# Fitting a nanobody to a putative TonB box-like protein

Our target is a putative TonB box-like protein, possibly a single domain of it: MFYRHYKGNDYYVLGVVKQGVNPEKAKGYLSATHTETGHVQPVFLYENGFHANIDDSLILYIDTQGNYWLRPEEMFFEYVEVDGQSVRRFTPFNPRTMGGN

Our starting binder is a nanobody of 124 residues: QVQLQESGGGLVQAGGSLRLSCAASEHPPDDTRLGWFRQAPGKEREFVAAISQRGGYTYYADSVKGRFTISRDNAKRTQYLQMSSLKPEDTAVYYCAAILLIEDYGGESFEYYWGQGTQVTVSS

Backbone model:
Amino acid sequence: MFYRHYKGNDYYVLGVVKQGVNPEKAKGYLSATHTETGHVQPVFLYENGFHANIDDSLILYIDTQGNYWLRPEEMFFEYVEVDGQSVRRFTPFNPRTMGGN
Amino acid sequence: QVQLQESGGGLVQAGGSLRLSCAASEHPPDDTRLGWFRQAPGKEREFVAAISQRGGYTYYADSVKGRFTISRDNAKRTQYLQMSSLKPEDTAVYYCAAILLIEDYGGESFEYYWGQGTQVTVSS
């Protein structure tokens, strides 16, 4: 699902990352950067989702330059104050309705 | 520009404890994360601990889990690293860090603001 950050950048959310890694179920991995620590870590690709060695609920998303990110789920969906107004940190959008066909 | 000053380093015997402090010169931007890194002689600087600015979540390197605790006091603009059960391999210069996630036009990147470092020496 596409999201727009309140500072204007666009991102694509791949899903929620689940705790716990079983190497026998992993079909591959990607490297993602944690927004709160700067730590680069593997996110393992399962048949039905994403798993990592984590102790928080994280959103996995990709920027327009192809970099993968991990952000705490609560922070991803929170509101921030911009010019005295409460706005979403990330707002979902449909690129077909906002950018045309 | 945020400037960081560490304190609390020193010499301690194995099994002992130290508390490191890091004071910020000004309130950092909302996007700033706070952390500790260390560098032993002849090694690269390595991550030790971090605390999220929102939610109070803490993150630790595997080598220090269960022994080190990071915390913060936002009113004092200060973060702390409580180190317990210290080992000789914890000997390093410890750096406080403010980690700014830049989310402007063109994607995401990190900017690091480092303190000067404080020496921790653990004798056997």
């Amino acid at each position: 699902m596409f999201y727009r950050h309140y500072k204007g950048n666009d991102y694509y959310v791949l899903g929620v990352v689940k705790q716990g890694v079983n190497p026998e179920k992993a079909k591959g991995y990607l490297s993602a950067t944690h927004t709160e620590t700067g730590h680069v870590q593997p996110v393992f690709l399962y048949e039905n989702g994403f798993h990592a060695n984590i102790d928080d609920s994280l959103i996995l998303y990709i920027d327009t330059q192809g970099n993968y990110w991990l952000r705490p789920e609560e922070m991803f969906f929170e509101y921030v104050e911009v010019d005295g107004q409460s706005v979403r940190r990330f707002t979902p959008f449909n690129p077909r309705t906002m950018g045309g066909n | 520009q945020v400037q960081l000053q560490e304190s609390g380093g020193g010499l301690v015997q194995a099994g002992g404890s130290l508390r490191l402090s890091c004071a910020a010169s000004e309130h950092p931007p909302d996007d700033t994360r706070l952390g500790w890194f260390r560098q032993a002689p002849g090694k690269e600087r390595e991550f030790v601990a971090a605390i999220s600015q929102r939610g109070g979540y803490t993150y630790y390197a595997d080598s220090v889990k269960g022994r080190f605790t990071i915390s913060r006091d936002n009113a004092k603009r200060t973060q702390y690293l409580q180190m317990s059960s210290l080992k000789p391999e914890d000997t390093a210069v410890y750096y406080c860090a403010a980690i700014l996630l830049i989310e402007d036009y063109g994607g995401e990147s990190f900017e690091y603001y480092w303190g000067q470092g404080t020496q921790v020496t653990v004798s056997s």

The site is built mostly from strands and loops. It includes the target's stretch from T33 to H39, its aromatics Y11, Y61 and W69, and its charged K7, R71, E78 and R89. Numbering runs sequentially along each chain, with no antibody scheme.

Every structure and effect here is a computer prediction, unconfirmed by experiment. Each design is built on the best so far, the current lead. We begin with the starting nanobody, which has no reliable placement on the target.

## The binder's CDR3 and CDR2 loops

Evaluating Y to F at both positions 105 and 112, in CDR3, suggests about the same predicted binding. Each mutation removes a hydroxyl and keeps the ring. Neither nanobody is placed well enough for us to read contacts, and we stay with the start.

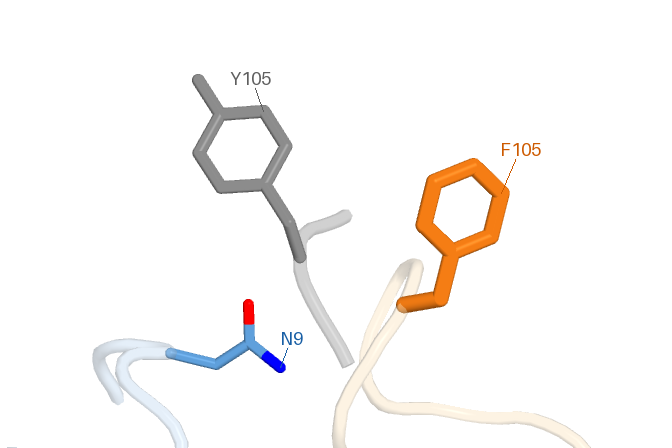
Y to F at position 105 near target N9, with the old side chain gray, the new one orange and the target's residues blue. In every panel, a dashed line is a polar contact in that particular model; the text counts only contacts that most of the models share.

Basically, G to P at position 107 with Y to S at position 112 pushes predicted binding downward. Proline restricts the CDR3 backbone and serine removes a ring, but without a dependable pose we cannot blame either. We drop both.

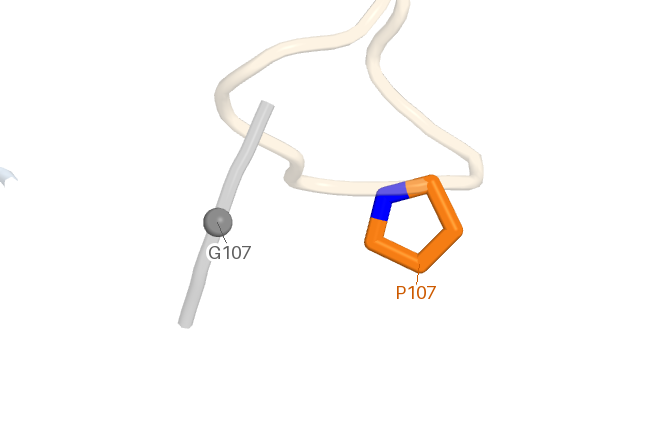
G to P at position 107, with the old binder laid onto the new pose and no target residue near enough to draw.

Grafting S to D at position 52 and Y to W at position 57 onto the current lead loosens its predicted grip. CDR2 gains a negative charge and a larger ring. Its placement remains uncertain, so contacts offer no explanation, and we keep neither.

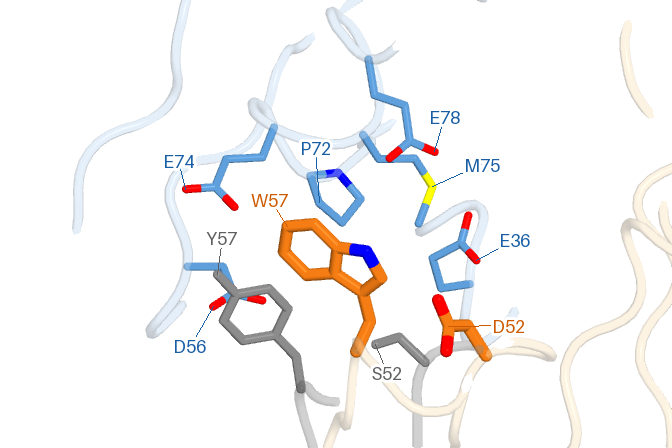
Y to W at position 57 and S to D at position 52, with target E36, E74 and M75.

For R to A at position 54 with Y to H at position 57, the prediction is essentially unchanged binding. Removing a positive charge and shrinking a ring in CDR2 still gives no settled pose, so the start remains the current lead.

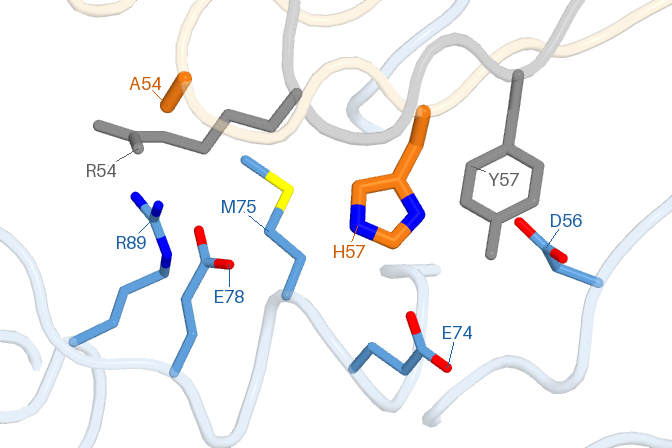
R to A at position 54 and Y to H at position 57, with target E74, M75, E78 and R89.

## Around target H34, N9 and Y11

Y to F at position 59 with D to S at position 104 pushes predicted binding upward, and this becomes the current lead. Now we have a pose to read. In CDR2, F59 lies against target H34, E36, T37 and P72, while in CDR3, S104 makes a backbone hydrogen bond to target N9. A hydroxyl and a charge leave together, so we cannot say which removal matters.

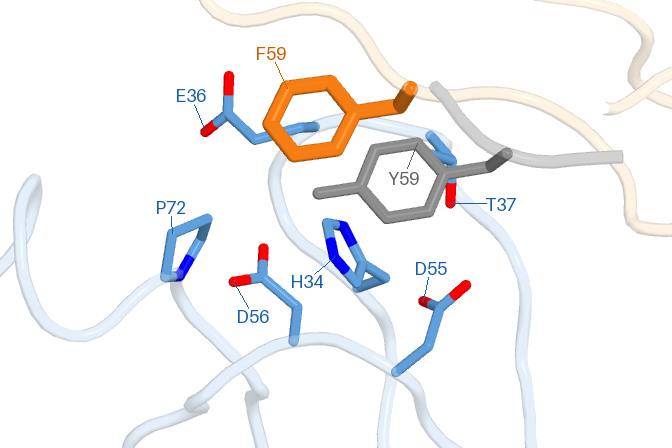
Y to F at position 59, with target H34, E36, T37 and P72.

Adding S to N at position 52 and Y to E at position 105 loosens the modelled grip, and we set the pair aside. Before, binder S52 grazes target E36 and M75, and binder Y105 makes a backbone hydrogen bond to target Q65. Afterward, the pose is too uncertain to reveal a cause.

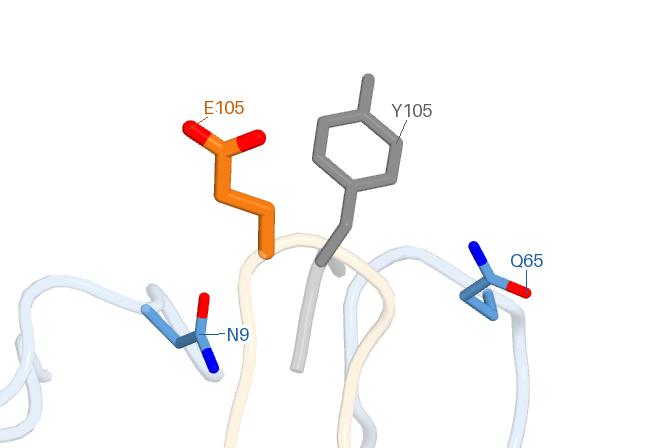
Y to E at position 105, with target N9 and Q65.

The next design combines G to Y at position 55, G to N at position 106, E to H at position 108 and F to I at position 110. The prediction is better binding, and all four carry forward.

Binder Y55 rests on target M75 and E78 and hydrogen bonds to E78, where glycine has no steady contact. Binder H108 sits against target Y11, Y61 and W69, as the glutamate does. It keeps the hydrogen bond to Y61 and trades a salt bridge with target R71 for hydrogen bonds to R71 and Y11. A polar ring plausibly suits these aromatic, hydrogen-bonding neighbours.

There are costs too. Binder N106 gives up glycine's backbone bonding to target T64. Binder I110 keeps target T35, G38 and W69 but loses T33. No single mutation can take the credit.

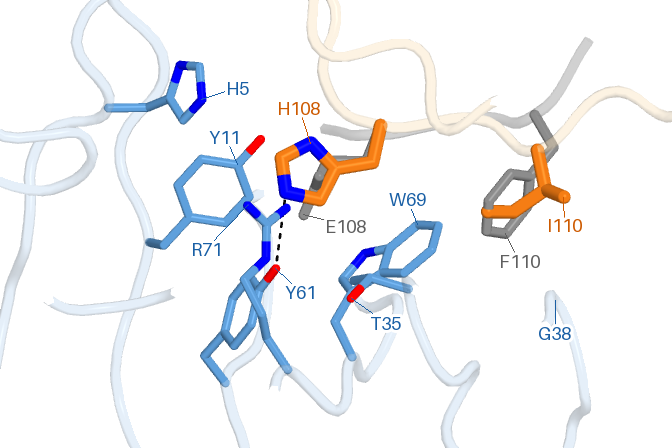
E to H at position 108 and F to I at position 110, with target Y11, T35, G38, Y61, W69 and R71.

Basically, F to Y at position 59 with Y to E at position 105 moves predicted binding upward, and we keep both. The restored binder Y59 covers target H34, E36 and T37, though no longer P72. Binder E105 retains a backbone hydrogen bond to target N9, and binder R54 gains a salt bridge with target E78, which may help. So phenylalanine at 59 is dispensable, and glutamate at 105 can appear in both a losing and a winning pair.

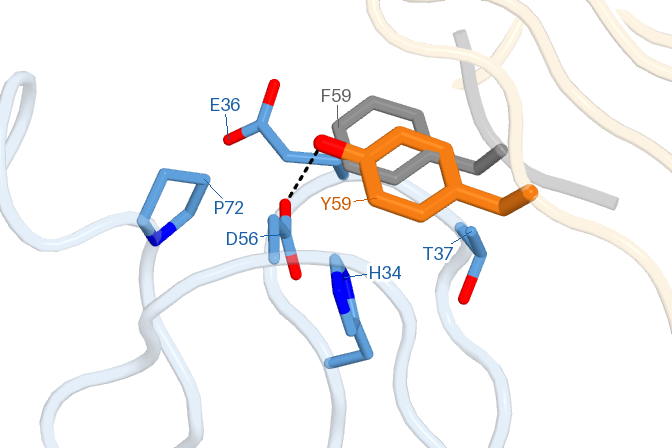
F to Y at position 59, with target H34, E36, T37 and P72.

## Along target T35 to G38, and across to N9

Grafting on Y to K at position 59, L to Y at position 101, N to F at position 106 and Y to L at position 112 greatly loosens the predicted grip. In the current lead, Y59 covers target H34, E36 and T37, L101 leans on target T35, and Y112 hydrogen bonds to the backbone of target G38. Disturbing so much of one stretch may be why the pose becomes unreliable. We discard this design.

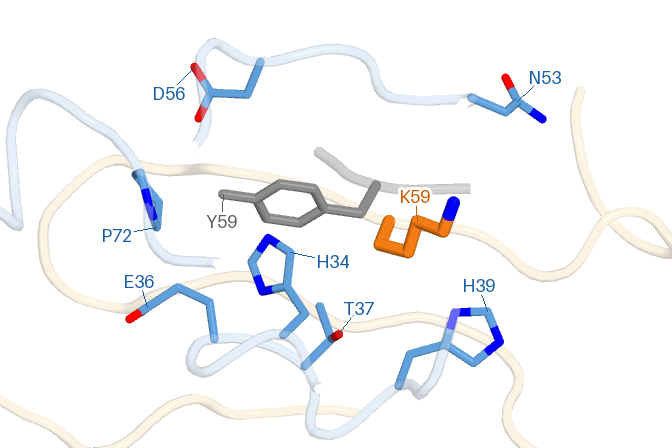
Y to K at position 59, with target H34, E36, T37 and H39.

Evaluating Y to V at position 55 with I to R at position 99 suggests far poorer predicted binding, so the current lead stands. Binder V55 loses the hydrogen bond to target E78 and only brushes M75. Binder R99 still lies on target T37 and adds hydrogen bonds to the backbone of E36 and T37, while binder I110 comes off target G38. Those new bonds may not repay the cost of confining a long, charged side chain.

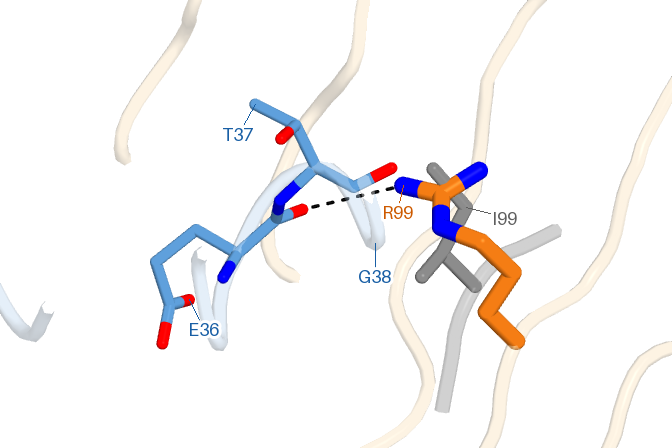
I to R at position 99, with target E36, T37 and G38.

S to L at position 104 with N to S at position 106 pushes predicted binding downward, and neither stays. Before and after, position 104 skims target K7 and N9, and position 106 skims target N9 and Q65. Binder A50 loses its packing against target T37, but the local contacts explain little.

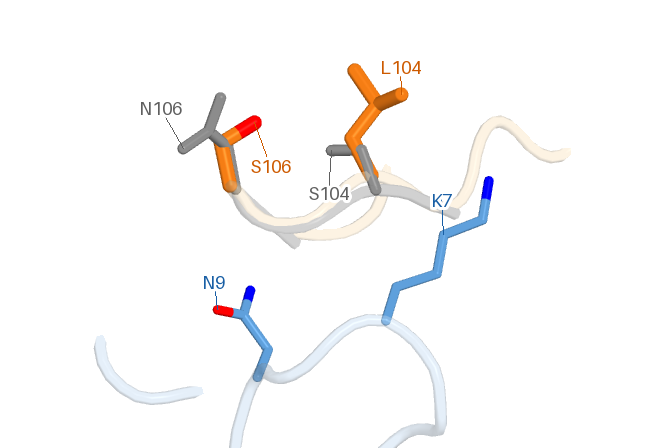
S to L at position 104 and N to S at position 106, with target K7 and N9.

Putting S to N at position 52 and Y to S at position 57 onto the current lead improves its predicted grip, and both carry forward. Binder N52 hydrogen bonds to target E36, which serine hardly reaches. Binder S57 gives up tyrosine's hydrogen bond to target E74, and binder R54 loses its salt bridge. The amide's extra reach may outweigh those losses, though it is never tested alone.

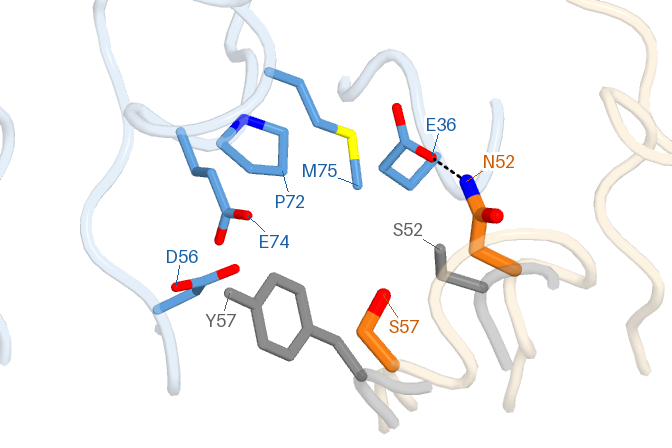
Y to S at position 57 and S to N at position 52, with target E36, E74 and M75.

## Target R71 and its neighbours

Now take E to I at position 103, S to I at position 104, G to L at position 107 and S to Y at position 109. The prediction is far poorer binding, and we keep none. Binder E103 forms salt bridges with target R71 and R89, a hydrogen bond to H5 and a backbone hydrogen bond to K7. Isoleucine offers only packing, against target H5, K7 and N9. Binder H108 also loses its bond to target R71. Losing the acid is a likely cause, although three other mutations come with it.

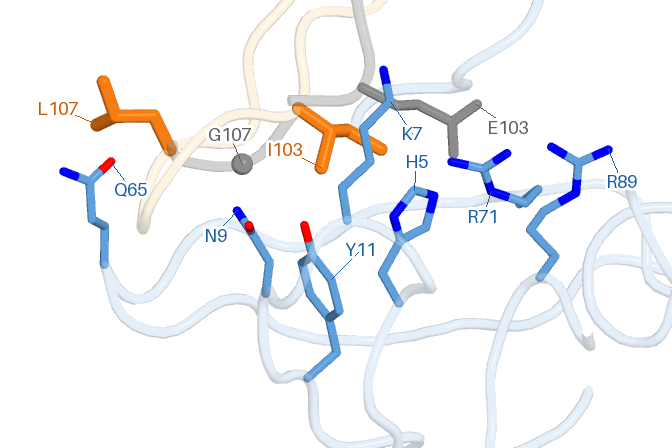
E to I at position 103 and G to L at position 107, with target H5, K7, N9, R71 and R89.

Basically, R to K at position 33 with E to W at position 103 drives predicted binding sharply downward, so we drop them. In CDR1, K33 preserves arginine's packing and salt bridge with target E36 and adds a bond to the backbone of T35. Binder W103 merely rests on target K7, with glutamate's polar contacts gone. That again suggests this basic patch favors an acid.

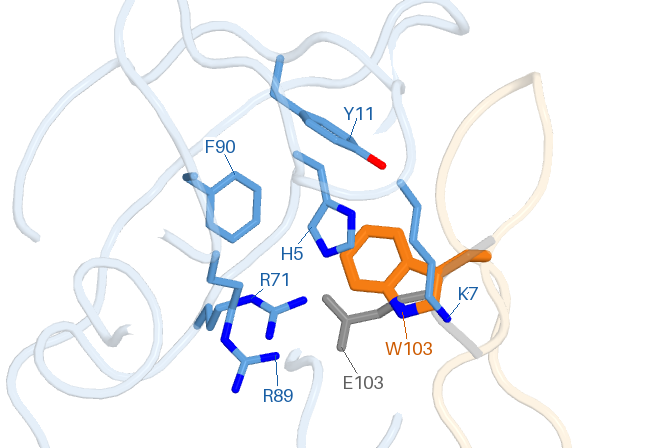
E to W at position 103, with target H5, K7, R71 and R89.

Grafting on N to T at position 52 and H to Y at position 108 greatly weakens the modelled grip, and the current lead stays. Binder N52 bonds to target E36, and binder H108 to target Y11, Y61 and R71, whereas the mutant cannot be placed reliably. Threonine may be too short, or tyrosine too large.

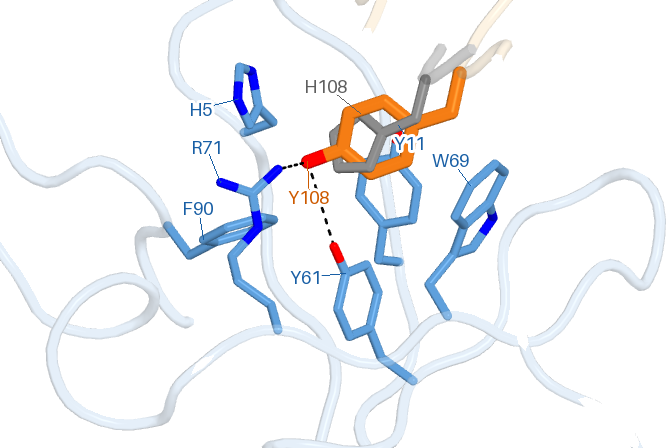
H to Y at position 108, with target Y11, Y61, W69 and R71.

For S to T at position 57 with L to H at position 101, we get far poorer predicted binding and keep neither. Binder T57 loses only a glancing contact with target M75. Binder H101 sits on target T35 just as leucine does, so the contacts hardly explain the drop. Perhaps that spot prefers a nonpolar side chain.

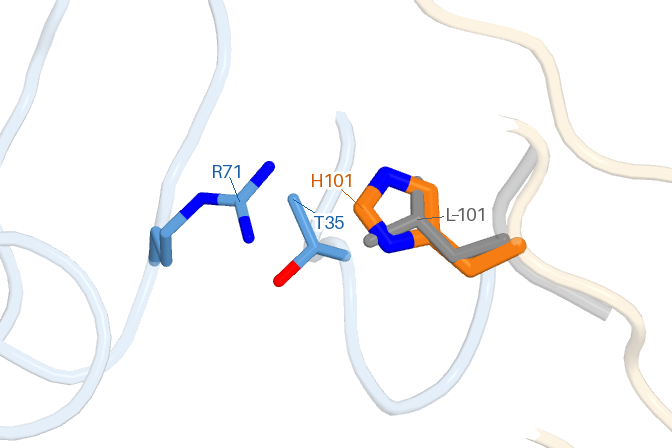
L to H at position 101, with target T35 and R71.

G to F at position 107 with H to Q at position 108 moves predicted binding essentially nowhere, so the current lead remains. Binder F107 makes only light contact, and binder E103 loses its salt bridge with target R89. Notice that binder Q108 reproduces histidine's packing and its hydrogen bonds to target Y11, Y61 and R71. Size and hydrogen bonding may matter more here than a ring.

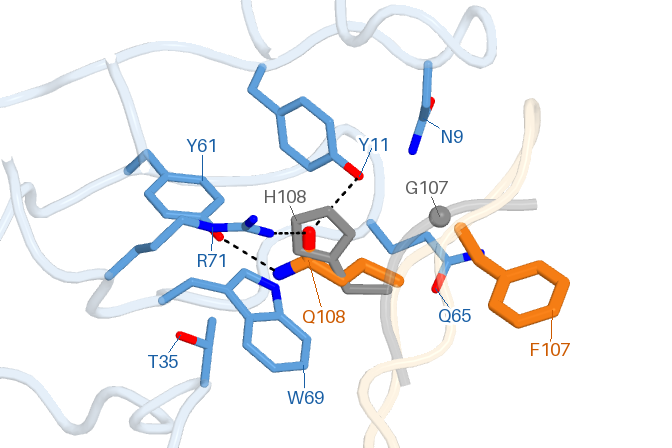
H to Q at position 108 and G to F at position 107, with target N9, Y11, Y61, W69 and R71.

## Target G38, M75 and the wider site

Adding Y to V at position 55 and Y to F at position 112 tightens the predicted grip, and this becomes the current lead. Binder F112 stays against target G38 without tyrosine's hydrogen bond. Binder V55 releases target E78, and binder R54 regains its salt bridge there, which may compensate. Since valine is acceptable here, arginine at 99 looks the likelier culprit in the earlier design containing both.

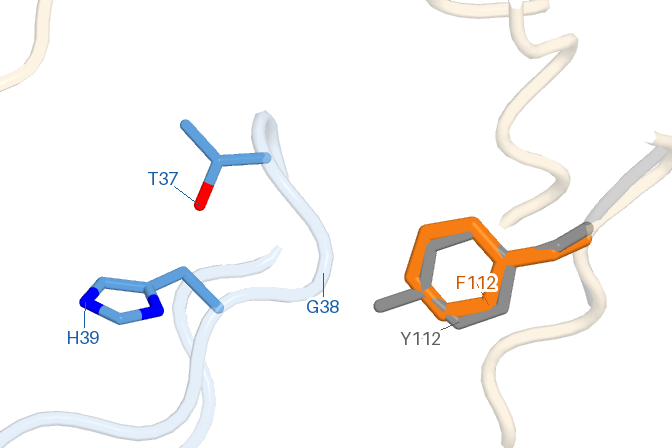
Y to F at position 112, with target T37, G38 and H39.

Evaluating Y to A at position 59, L to A at position 101, E to D at position 103 and I to D at position 110 suggests far poorer predicted binding, and we discard them. The alanines remove side chains that cover target H34 to T37. Aspartate shortens the acid that reaches target R71 and R89, and puts a charge where isoleucine meets target G38 and W69. Any of these could explain why no dependable pose remains.

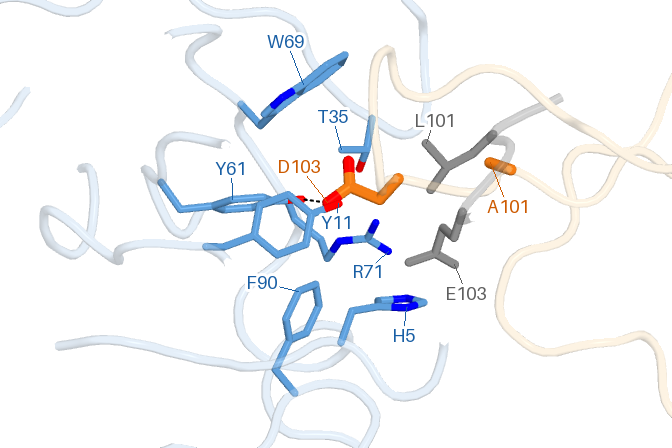
E to D at position 103 and L to A at position 101, with target H5, Y11, T35 and R71.

## The whole interface

The best design overall is the one that adds V55 and F112: QVQLQESGGGLVQAGGSLRLSCAASEHPPDDTRLGWFRQAPGKEREFVAAINQRVGSTYYADSVKGRFTISRDNAKRTQYLQMSSLKPEDTAVYYCAAILLIESENGHSIEFYWGQGTQVTVSS

It also carries N52, S57, S104, E105, N106, H108 and I110, with position 59 back to tyrosine. Its predicted binding is far better than the start's, and its interface is modelled with confidence.

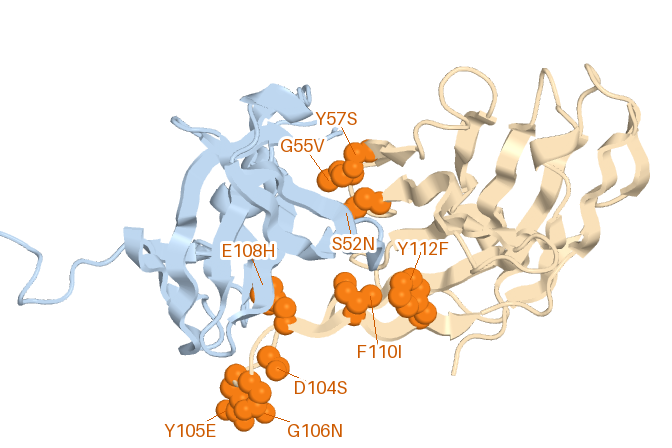
The final complex, with the target pale blue, the binder pale orange and side chains that differ from the start as orange spheres.

So what does this target want? Because the mutations come in groups, our answers are inferences. Along target H34 to H39, the predictions favor aromatic and nonpolar cover from binder F47, A50, Y59, I99, L101, I110 and F112. Within that stretch, target E36 takes a positive charge from binder position 33 and a hydrogen-bonding amide from position 52.

By target H5, R71 and R89, the predictions favor glutamate at binder position 103. Against target Y11, Y61 and W69, they favor a medium-sized hydrogen-bonding side chain at binder position 108, histidine or perhaps glutamine. Binder R54 and K65 add salt bridges to target E78 and D55, respectively.

The predictions disfavor binders with a hydrophobic residue at 103, tyrosine at 108, a charge at 99 or 110, or the loss of leucine at 101 or the ring at 59. They favor keeping that packing intact while giving the target's charged side chains matching partners.